The target was a carboxymuconolactone decarboxylase-like domain-containing protein from Ktedonobacterales.

Target sequence: MHDQSPQSFQRLKDALLSGPGETSAALRQLLARQPDHLLRTPGESLDEALPAELKDYTTKVVTHAYKVMDQDVERLRAHGYTEQAIFEITVSVAFGAGDLCLTRGLAALEGATHAPEER

Starting nanobody, numbered sequentially along the chain: QVQLQESGGGLVQAGGSLRLSCAASGITIRDSLVAWYRQTPGKQRERIAIILSRSKNDYVDSVKGRFTISRDDAKNTMYLQMNSLIPEDTAVYYCNLLVDPGGTLHNFWGRGTQVTVSS

Predicted starting complex, target first:
Amino acid sequence: MHDQSPQSFQRLKDALLSGPGETSAALRQLLARQPDHLLRTPGESLDEALPAELKDYTTKVVTHAYKVMDQDVERLRAHGYTEQAIFEITVSVAFGAGDLCLTRGLAALEGATHAPEER
Amino acid sequence: QVQLQESGGGLVQAGGSLRLSCAASGITIRDSLVAWYRQTPGKQRERIAIILSRSKNDYVDSVKGRFTISRDDAKNTMYLQMNSLIPEDTAVYYCNLLVDPGGTLHNFWGRGTQVTVSS
Repeated sequence: MHDQSPQSFQRLKDALLSGPGETSAALRQLLARQPDHLLRTPGESLDEALPAELKDYTTKVVTHAYKVMDQDVERLRAHGYTEQAIFEITVSVAFGAGDLCLTRGLAALEGATHAPEER
Repeated sequence: QVQLQESGGGLVQAGGSLRLSCAASGITIRDSLVAWYRQTPGKQRERIAIILSRSKNDYVDSVKGRFTISRDDAKNTMYLQMNSLIPEDTAVYYCNLLVDPGGTLHNFWGRGTQVTVSS
């Protein structure tokens, strides 16, 4: 049982994105960067290293997560991804999206502690 | 300093085979996303093969069944076996590494090697 210190979060990130897996660590790290890319550069395609089916899946996870269904996973299986690879891909994208949300929330909190409002 | 050195290109008759090699120095490829691209004059560089996981390589349709991407992490080298070559395969071929050697993703490219397939 571990506390939720920054060290625990960093260990989770390292295990997910840099640890051993069926997918390469570089793929998982690339996928984790895509949520920030999509938000910063709307309309630009995802990294050209990603095949089309992963671009589509990643975009859907980031922008329309509530619409991700069993058939999206089955589509990846039809392209030859194993269930373990799909898990690693999904967690990498989801982690990147969650990390972005956390980072932006903490930055907004820092901004809100600046000079008091005048009224 | 990271360098990628391609070899194995040249002139070959249609129906023949070539094996491209790309030796990396200054960085290990073990955790890298490994790919081959090609470019013909007047067209954009096209990713033709990539290693995504232990069980999944991806290829563009035009090379499926004829080309095989592989890696030898102990030799820090990646390969492209090209069989049943056709004149349309004539292009400059580039190896590519995507790596994260300090929390920043980097793309590294070889200088390219010419492959010319005569009819």

All structures and effects on binding were computed predictions, not measurements.

## Candidate 1: position 31

The CDR1 mutation p.Asp31Asn left predicted binding essentially unchanged. Asp31 had only grazed target Ala26, whereas Asn31 packed against Ala25 and formed a backbone-to-backbone hydrogen bond with Ala26. The closer contact brought no clear advantage, and the starting design remained the incumbent.

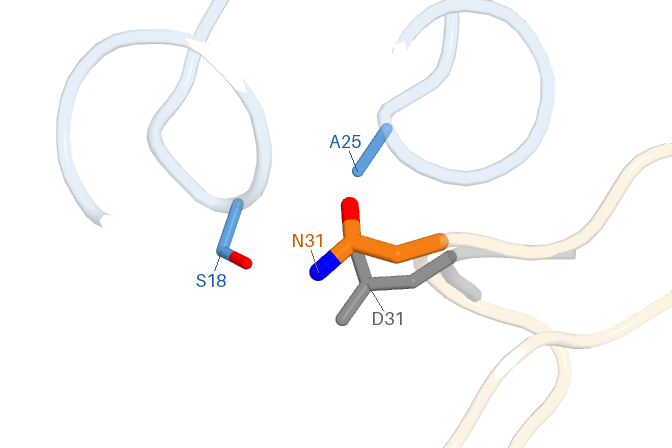
The p.Asp31Asn site, with the old side chain in gray, the new one in orange and target Ser18 and Ala25 in blue. The close-ups each come from a single predicted structure, whose polar contacts are dashed; the text counts only contacts that most of the models share.

## Candidate 2: positions 52 and 55

Together, p.Leu52Met and p.Ser55Tyr in CDR2 were predicted to be strongly deleterious. Leu52 had packed against target Leu27, Pro51 and Tyr81 and shared a backbone hydrogen bond with Ser24, while binder Ser55 had hydrogen-bonded to target Glu22. The rejected variant could not be placed reliably on the target, and neither mutation could be blamed individually.

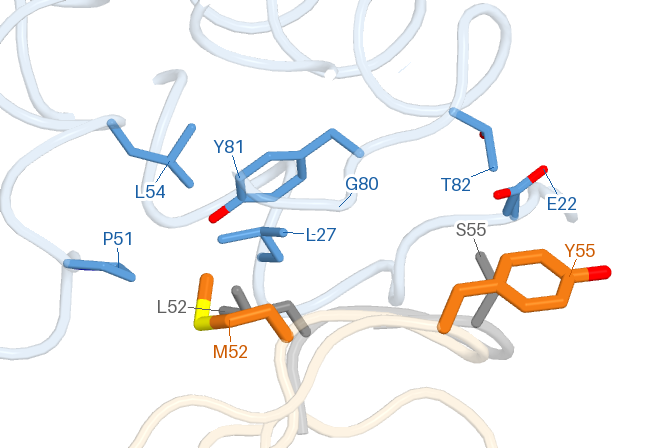
The p.Leu52Met and p.Ser55Tyr sites with target Glu22, Leu27, Pro51 and Tyr81.

## Candidate 3: positions 53 and 58

The CDR2 pair p.Ser53Ala and p.Asp58Lys scored level with the incumbent and was not kept. Ala53 preserved the packing against target Glu22 and Thr23. Lys58 still touched target Pro51 and replaced a like-charge approach to Glu53 with a salt bridge. That gain may have been offset elsewhere: binder Leu52 and Arg54 lost hydrogen bonds to the target backbone, and Leu98 lost contact with target Leu30.

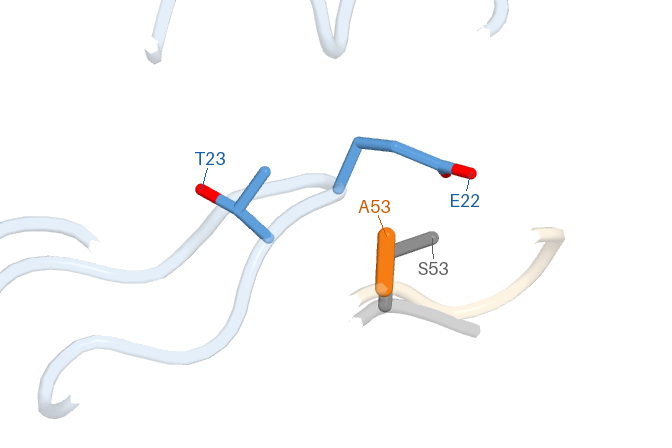
The p.Ser53Ala site with target Glu22 and Thr23.

## Candidate 4: position 105

In CDR3, p.Leu105Asp was predicted to be neutral, and the incumbent stood. Leucine had packed against target Leu30 and Arg33. Aspartate instead formed a salt bridge with Arg33 but lay near the target's negatively charged Asp47, so attraction, repulsion and lost packing plausibly cancelled.

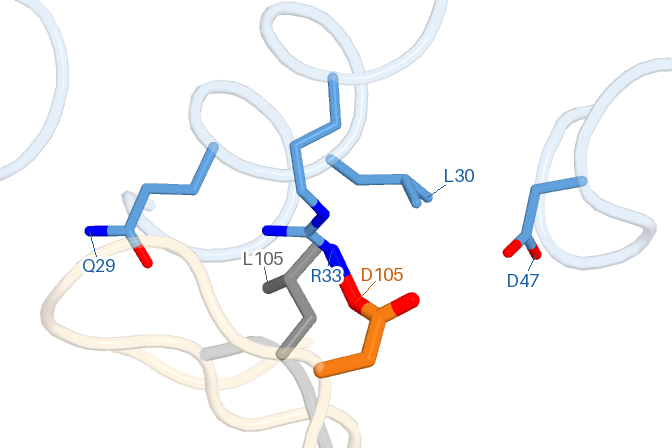
The p.Leu105Asp site with target Leu30, Arg33 and Asp47.

## Candidate 5: positions 33, 52 and 105

With p.Leu33Asn in CDR1, p.Leu52Trp in CDR2 and p.Leu105Val in CDR3, predicted binding was sharply reduced. No credible binding geometry emerged, and the candidate was dropped. Binder Leu33 had rested on target Ala26 and Leu27, and the other leucines also covered largely nonpolar surface. A polar asparagine or bulky tryptophan could have disrupted this packing, but their effects were not separated.

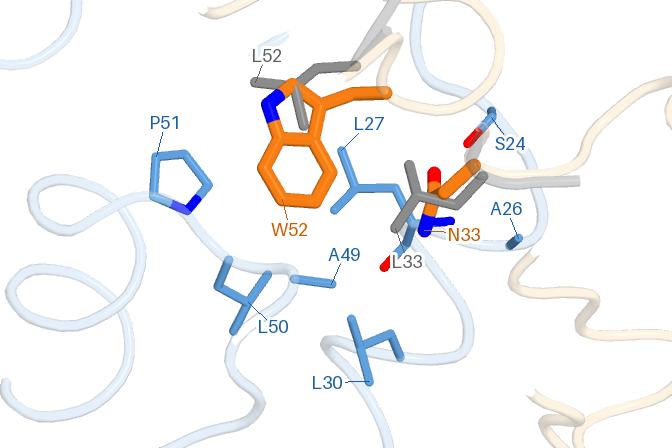
The p.Leu52Trp and p.Leu33Asn sites, laid onto the incumbent's pose, with target Ala26, Leu27 and Pro51.

## Candidate 6: positions 33 and 105

Combining p.Leu33Arg with p.Leu105Ala gave a candidate that scored far below the incumbent and was discarded. Its placement on the target was uncertain. Since binder position 105 had already tolerated aspartate, the likelier cause was a long, charged arginine against nonpolar target Ala26 and Leu27, although this was not tested alone.

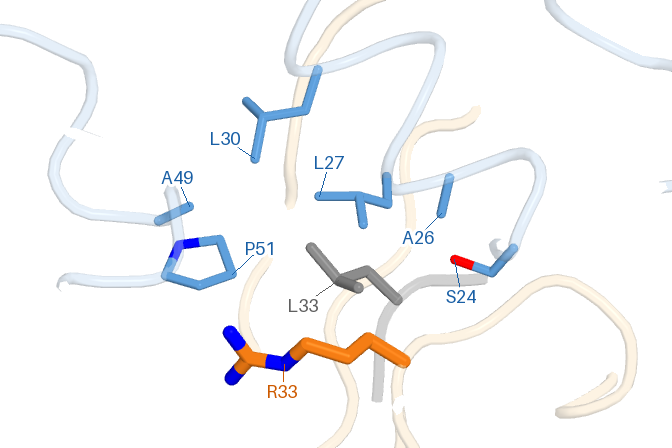
The p.Leu33Arg site with target Ala26, Leu27 and Leu30.

## Candidate 7: position 105

On its own, p.Leu105Val left predicted binding about the same and was not adopted. The shorter valine lost the packing on target Leu30 and only brushed Arg33 and Asp47. Tolerance of this loss suggested that the mutations at binder position 33, 52 or both had driven the decline in candidate 5.

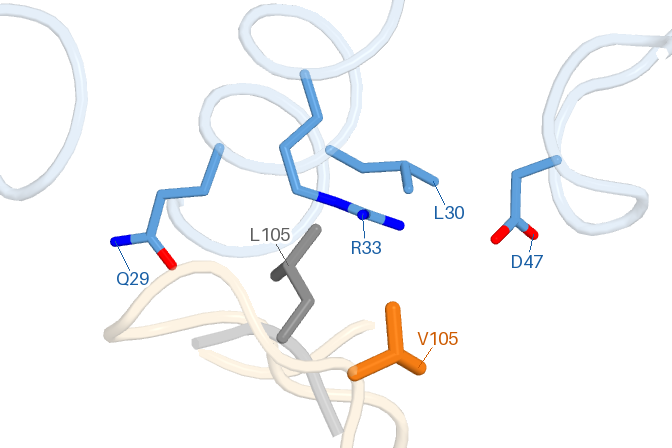
The p.Leu105Val site with target Leu30, Arg33 and Asp47.

## Candidate 8: position 103

The CDR3 mutation p.Gly103Met was predicted to be neutral. Methionine retained glycine's backbone hydrogen bond to target Arg33 and added packing against Lys13, Leu17 and Gln29. There was evidently room for a side chain, but filling it did not displace the incumbent.

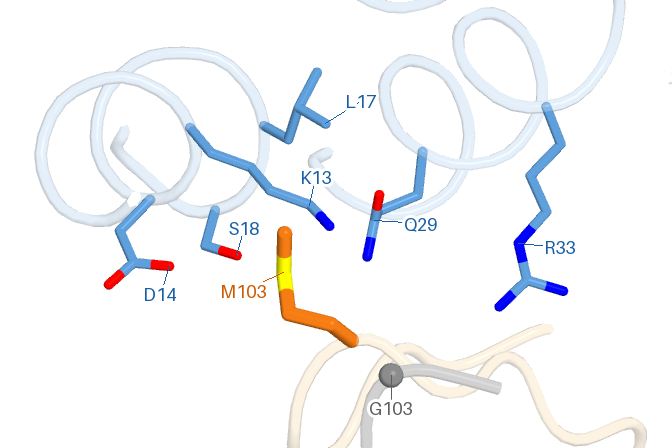
The p.Gly103Met site with target Lys13, Leu17, Gln29 and Arg33.

## Candidate 9: position 53

Predicted binding was greatly reduced by p.Ser53Arg in CDR2, which was rejected. Serine had fitted against target Glu22 and Thr23, whereas the arginine variant had no dependable modelled pose. Because alanine had been tolerated, arginine was probably too large, despite the nearby negative charge.

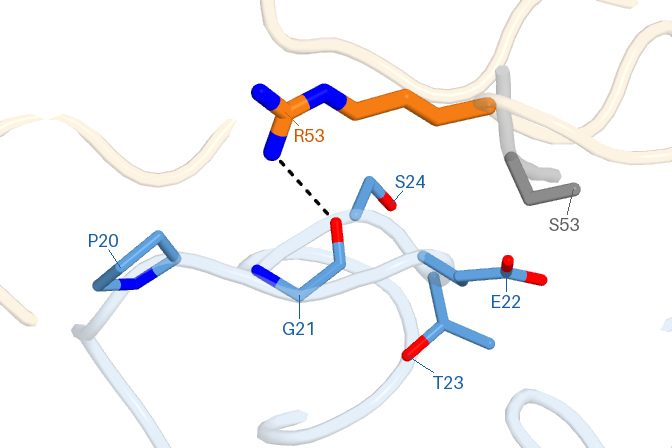
The p.Ser53Arg site with target Gly21, Glu22, Thr23 and Ser24.

## Candidate 10: positions 50, 55 and 100

A candidate carrying p.Ile50Leu and p.Ser55Asn in CDR2 and p.Asp100Tyr in CDR3 scored on a par with the incumbent, which was retained. Binder residue 50 shifted its packing from target Ala49 to Pro51, and Asn55 kept the hydrogen bond to target Glu22. Tyr100 packed against target Gln29 and Arg33, giving up aspartate's salt bridge to the latter, which therefore appeared replaceable.

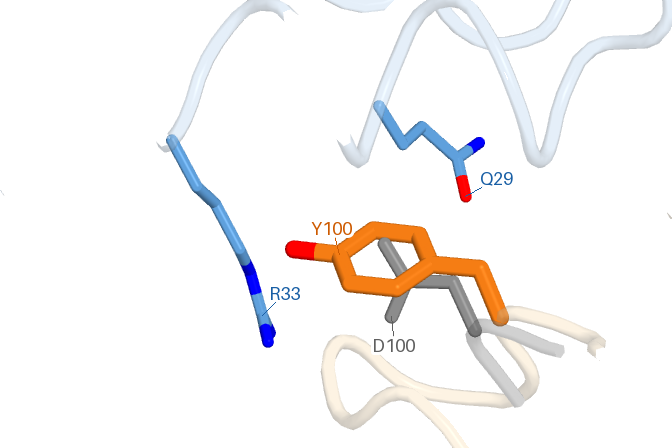
The p.Asp100Tyr site with target Gln29 and Arg33.

## Candidate 11: positions 56 and 100

Pairing p.Lys56Trp in CDR2 with p.Asp100Tyr was predicted to be highly deleterious. The complex could not be modelled with confidence, and the incumbent stayed. Lys56 had hydrogen-bonded to the backbone of target His79 and packed against Tyr81, a role that a rigid indole might not reproduce. Tyr100 had been tolerated in candidate 10, making tryptophan the more probable cause.

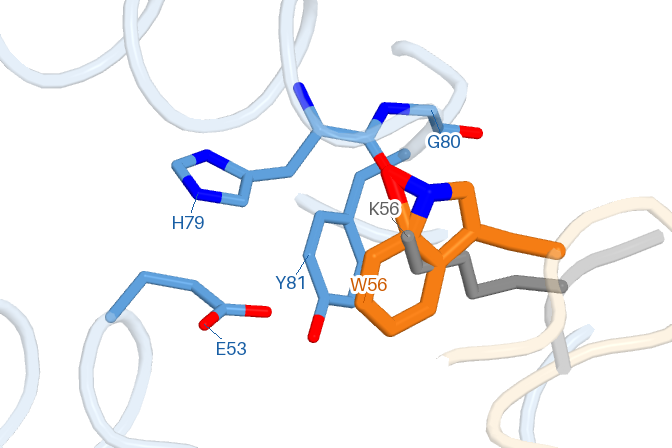
The p.Lys56Trp site with target Glu53, His79, Gly80 and Tyr81.

## Candidate 12: position 101

The CDR3 mutation p.Pro101Ile improved predicted binding, and this candidate became the incumbent. Neither proline nor isoleucine made a stable contact with the target. Neighbouring binder Asp100 gained a hydrogen bond to target Gln29, while binder Leu52 lost its backbone bond with target Ser24. Removing proline's backbone constraint may have let CDR3 settle differently, but the contacts did not fully explain the gain.

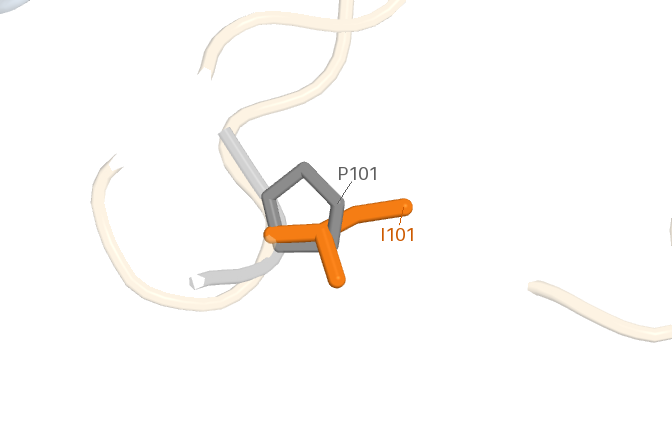
The p.Pro101Ile site, with no target residue close enough to be drawn.

## Candidate 13: positions 53 and 100

Adding p.Ser53Thr in CDR2 and p.Asp100Ala in CDR3 was predicted to be beneficial, and both were carried forward with Ile101. Thr53 packed against target Tyr81 instead of Glu22 and Thr23. Ala100 kept the packing on target Gln29 without the hydrogen bond. Binder Lys56 and Leu105 gained contact with target His79 and Ala26, respectively, while binder Leu52 lost contact with target Leu27 and Tyr81. The benefit may have reflected this repacking and could not be assigned to either mutation.

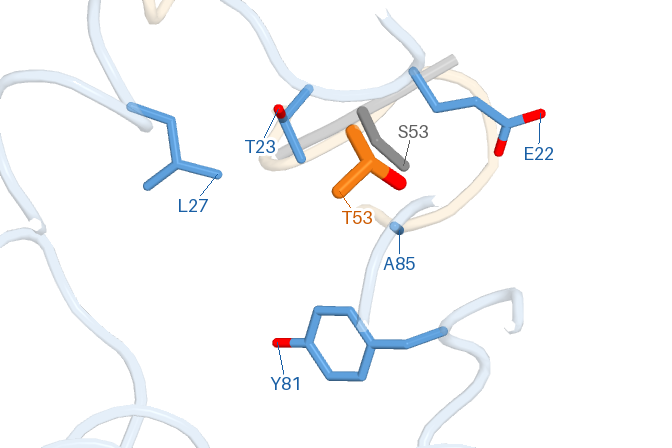
The p.Ser53Thr site with target Glu22, Thr23, Leu27 and Tyr81.

## Candidate 14: position 32

With p.Ser32Arg in CDR1, the design scored far below the incumbent and was set aside. Both serine and arginine only skimmed target Ser24 and Ala26. However, binder Asp31 lost a backbone hydrogen bond with Ala26, and binder Leu105 lost its packing on the same residue. The larger side chain may thus have disturbed how the loops sat on this helix.

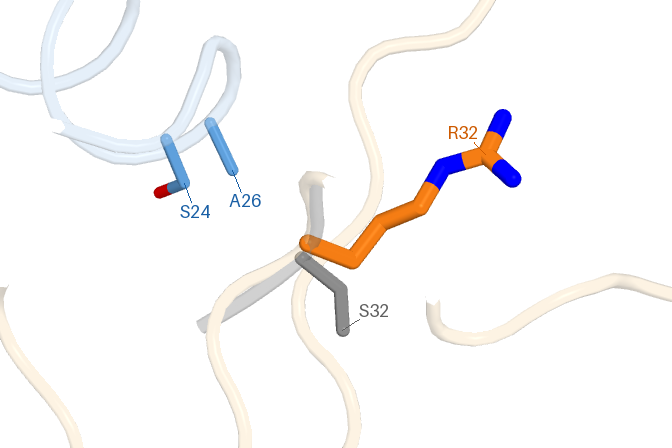
The p.Ser32Arg site with target Ser24 and Ala26.

## Candidate 15: positions 33 and 105

Predicted binding was unchanged by p.Leu33Met with p.Leu105Pro, and neither was retained. Met33 reproduced leucine's packing on target Ala26 and Leu27, consistent with a preference for nonpolar side chains there. Pro105 kept contact with target Leu30 and Arg33 but not Ala26 or Gln29, again suggesting a permissive position.

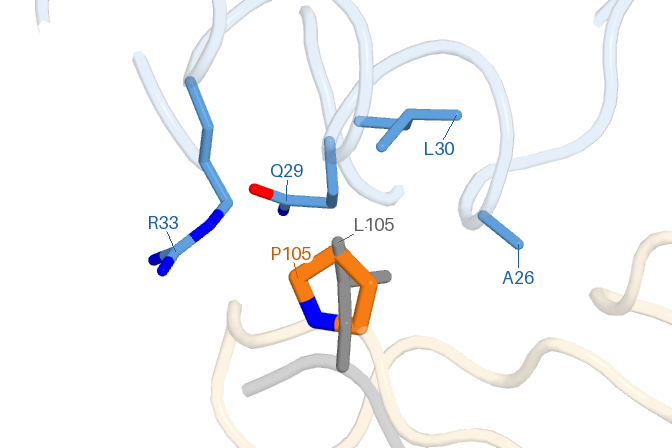
The p.Leu105Pro site with target Ala26, Gln29, Leu30 and Arg33.

## Candidate 16: positions 54, 55 and 103

The combination of p.Arg54Lys and p.Ser55Tyr in CDR2 with p.Gly103Ser in CDR3 scored above the incumbent and replaced it. Arg54 had hydrogen-bonded to the backbone of target Gly21 and Glu22, whereas Lys54 made only marginal contact with Glu22. Tyr55 packed against Glu22, where serine had by then only skirted target Gly80 and Thr82. Ser103 restored the backbone hydrogen bond to target Arg33, which Gly103 no longer made.

Binder Asp31 shifted its hydrogen bond from target Ala26 to Ala25. In the framework, Tyr37 gained packing on target Glu48 as binder Arg47 lost its bond to that residue. No single mutation could be credited. Tolerance of Tyr55 pointed toward Met52 as the problem in candidate 2, although the backgrounds differed.

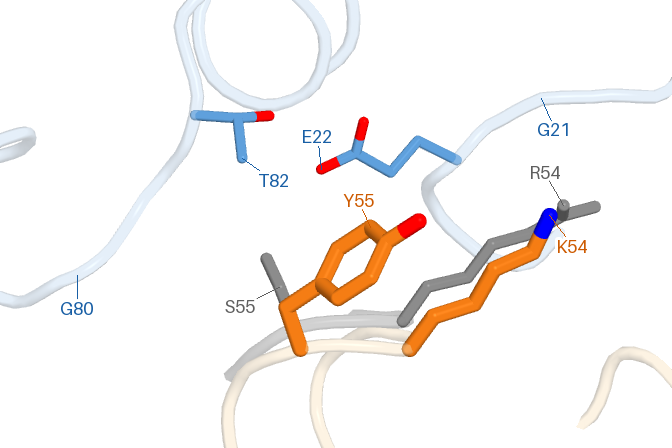
The p.Arg54Lys and p.Ser55Tyr sites with target Gly21, Glu22, Gly80 and Thr82.

## Final design

Candidate 16 was the best overall, carrying p.Ser53Thr, p.Arg54Lys, p.Ser55Tyr, p.Asp100Ala, p.Pro101Ile and p.Gly103Ser. Its predicted binding was greatly improved over the starting design, with moderate confidence in the modelled interface.

Final sequence: QVQLQESGGGLVQAGGSLRLSCAASGITIRDSLVAWYRQTPGKQRERIAIILTKYKNDYVDSVKGRFTISRDDAKNTMYLQMNSLIPEDTAVYYCNLLVAIGSTLHNFWGRGTQVTVSS

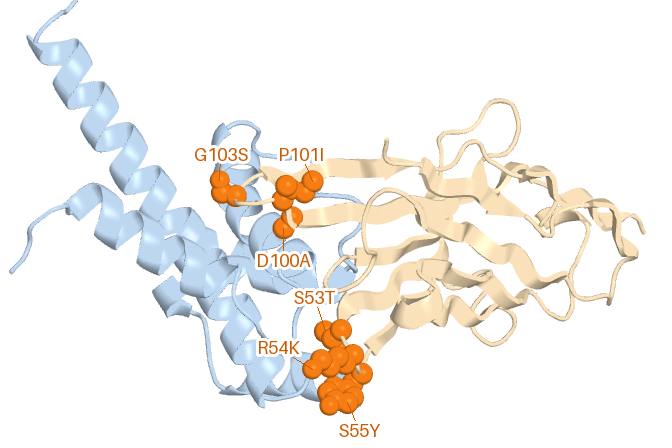
The final complex, with the target in pale blue, the binder in pale orange and side chains differing from the start as orange spheres.

## What the predictions favored

The predictions favored nonpolar cover of the target's Ala25–Leu30 helical stretch, supplied by binder Leu33, Leu98, Ala100 and Leu105, with backbone hydrogen bonds from binder residues 102 and 103 to target Gln29 and Arg33. Position 33 accepted leucine or methionine, while 105 tolerated varied side chains. Isoleucine was preferred to proline at 101, apparently indirectly.

In CDR2, the favored arrangement placed Ile50 and Leu52 against target Ala49 and Pro51, a small residue at binder position 53, and Tyr55 against target Glu22. Binder Lys56 provided a long, positive side chain that packed on target His79 and Tyr81 and formed a salt bridge with Glu53.

The clearest mutations to avoid were arginine at binder positions 32 and 53. Polar or charged residues at 33, replacement of Leu52 and tryptophan at 56 were also suspect, though tested only in combinations. New salt bridges from binder positions 58 and 105 brought no net predicted benefit.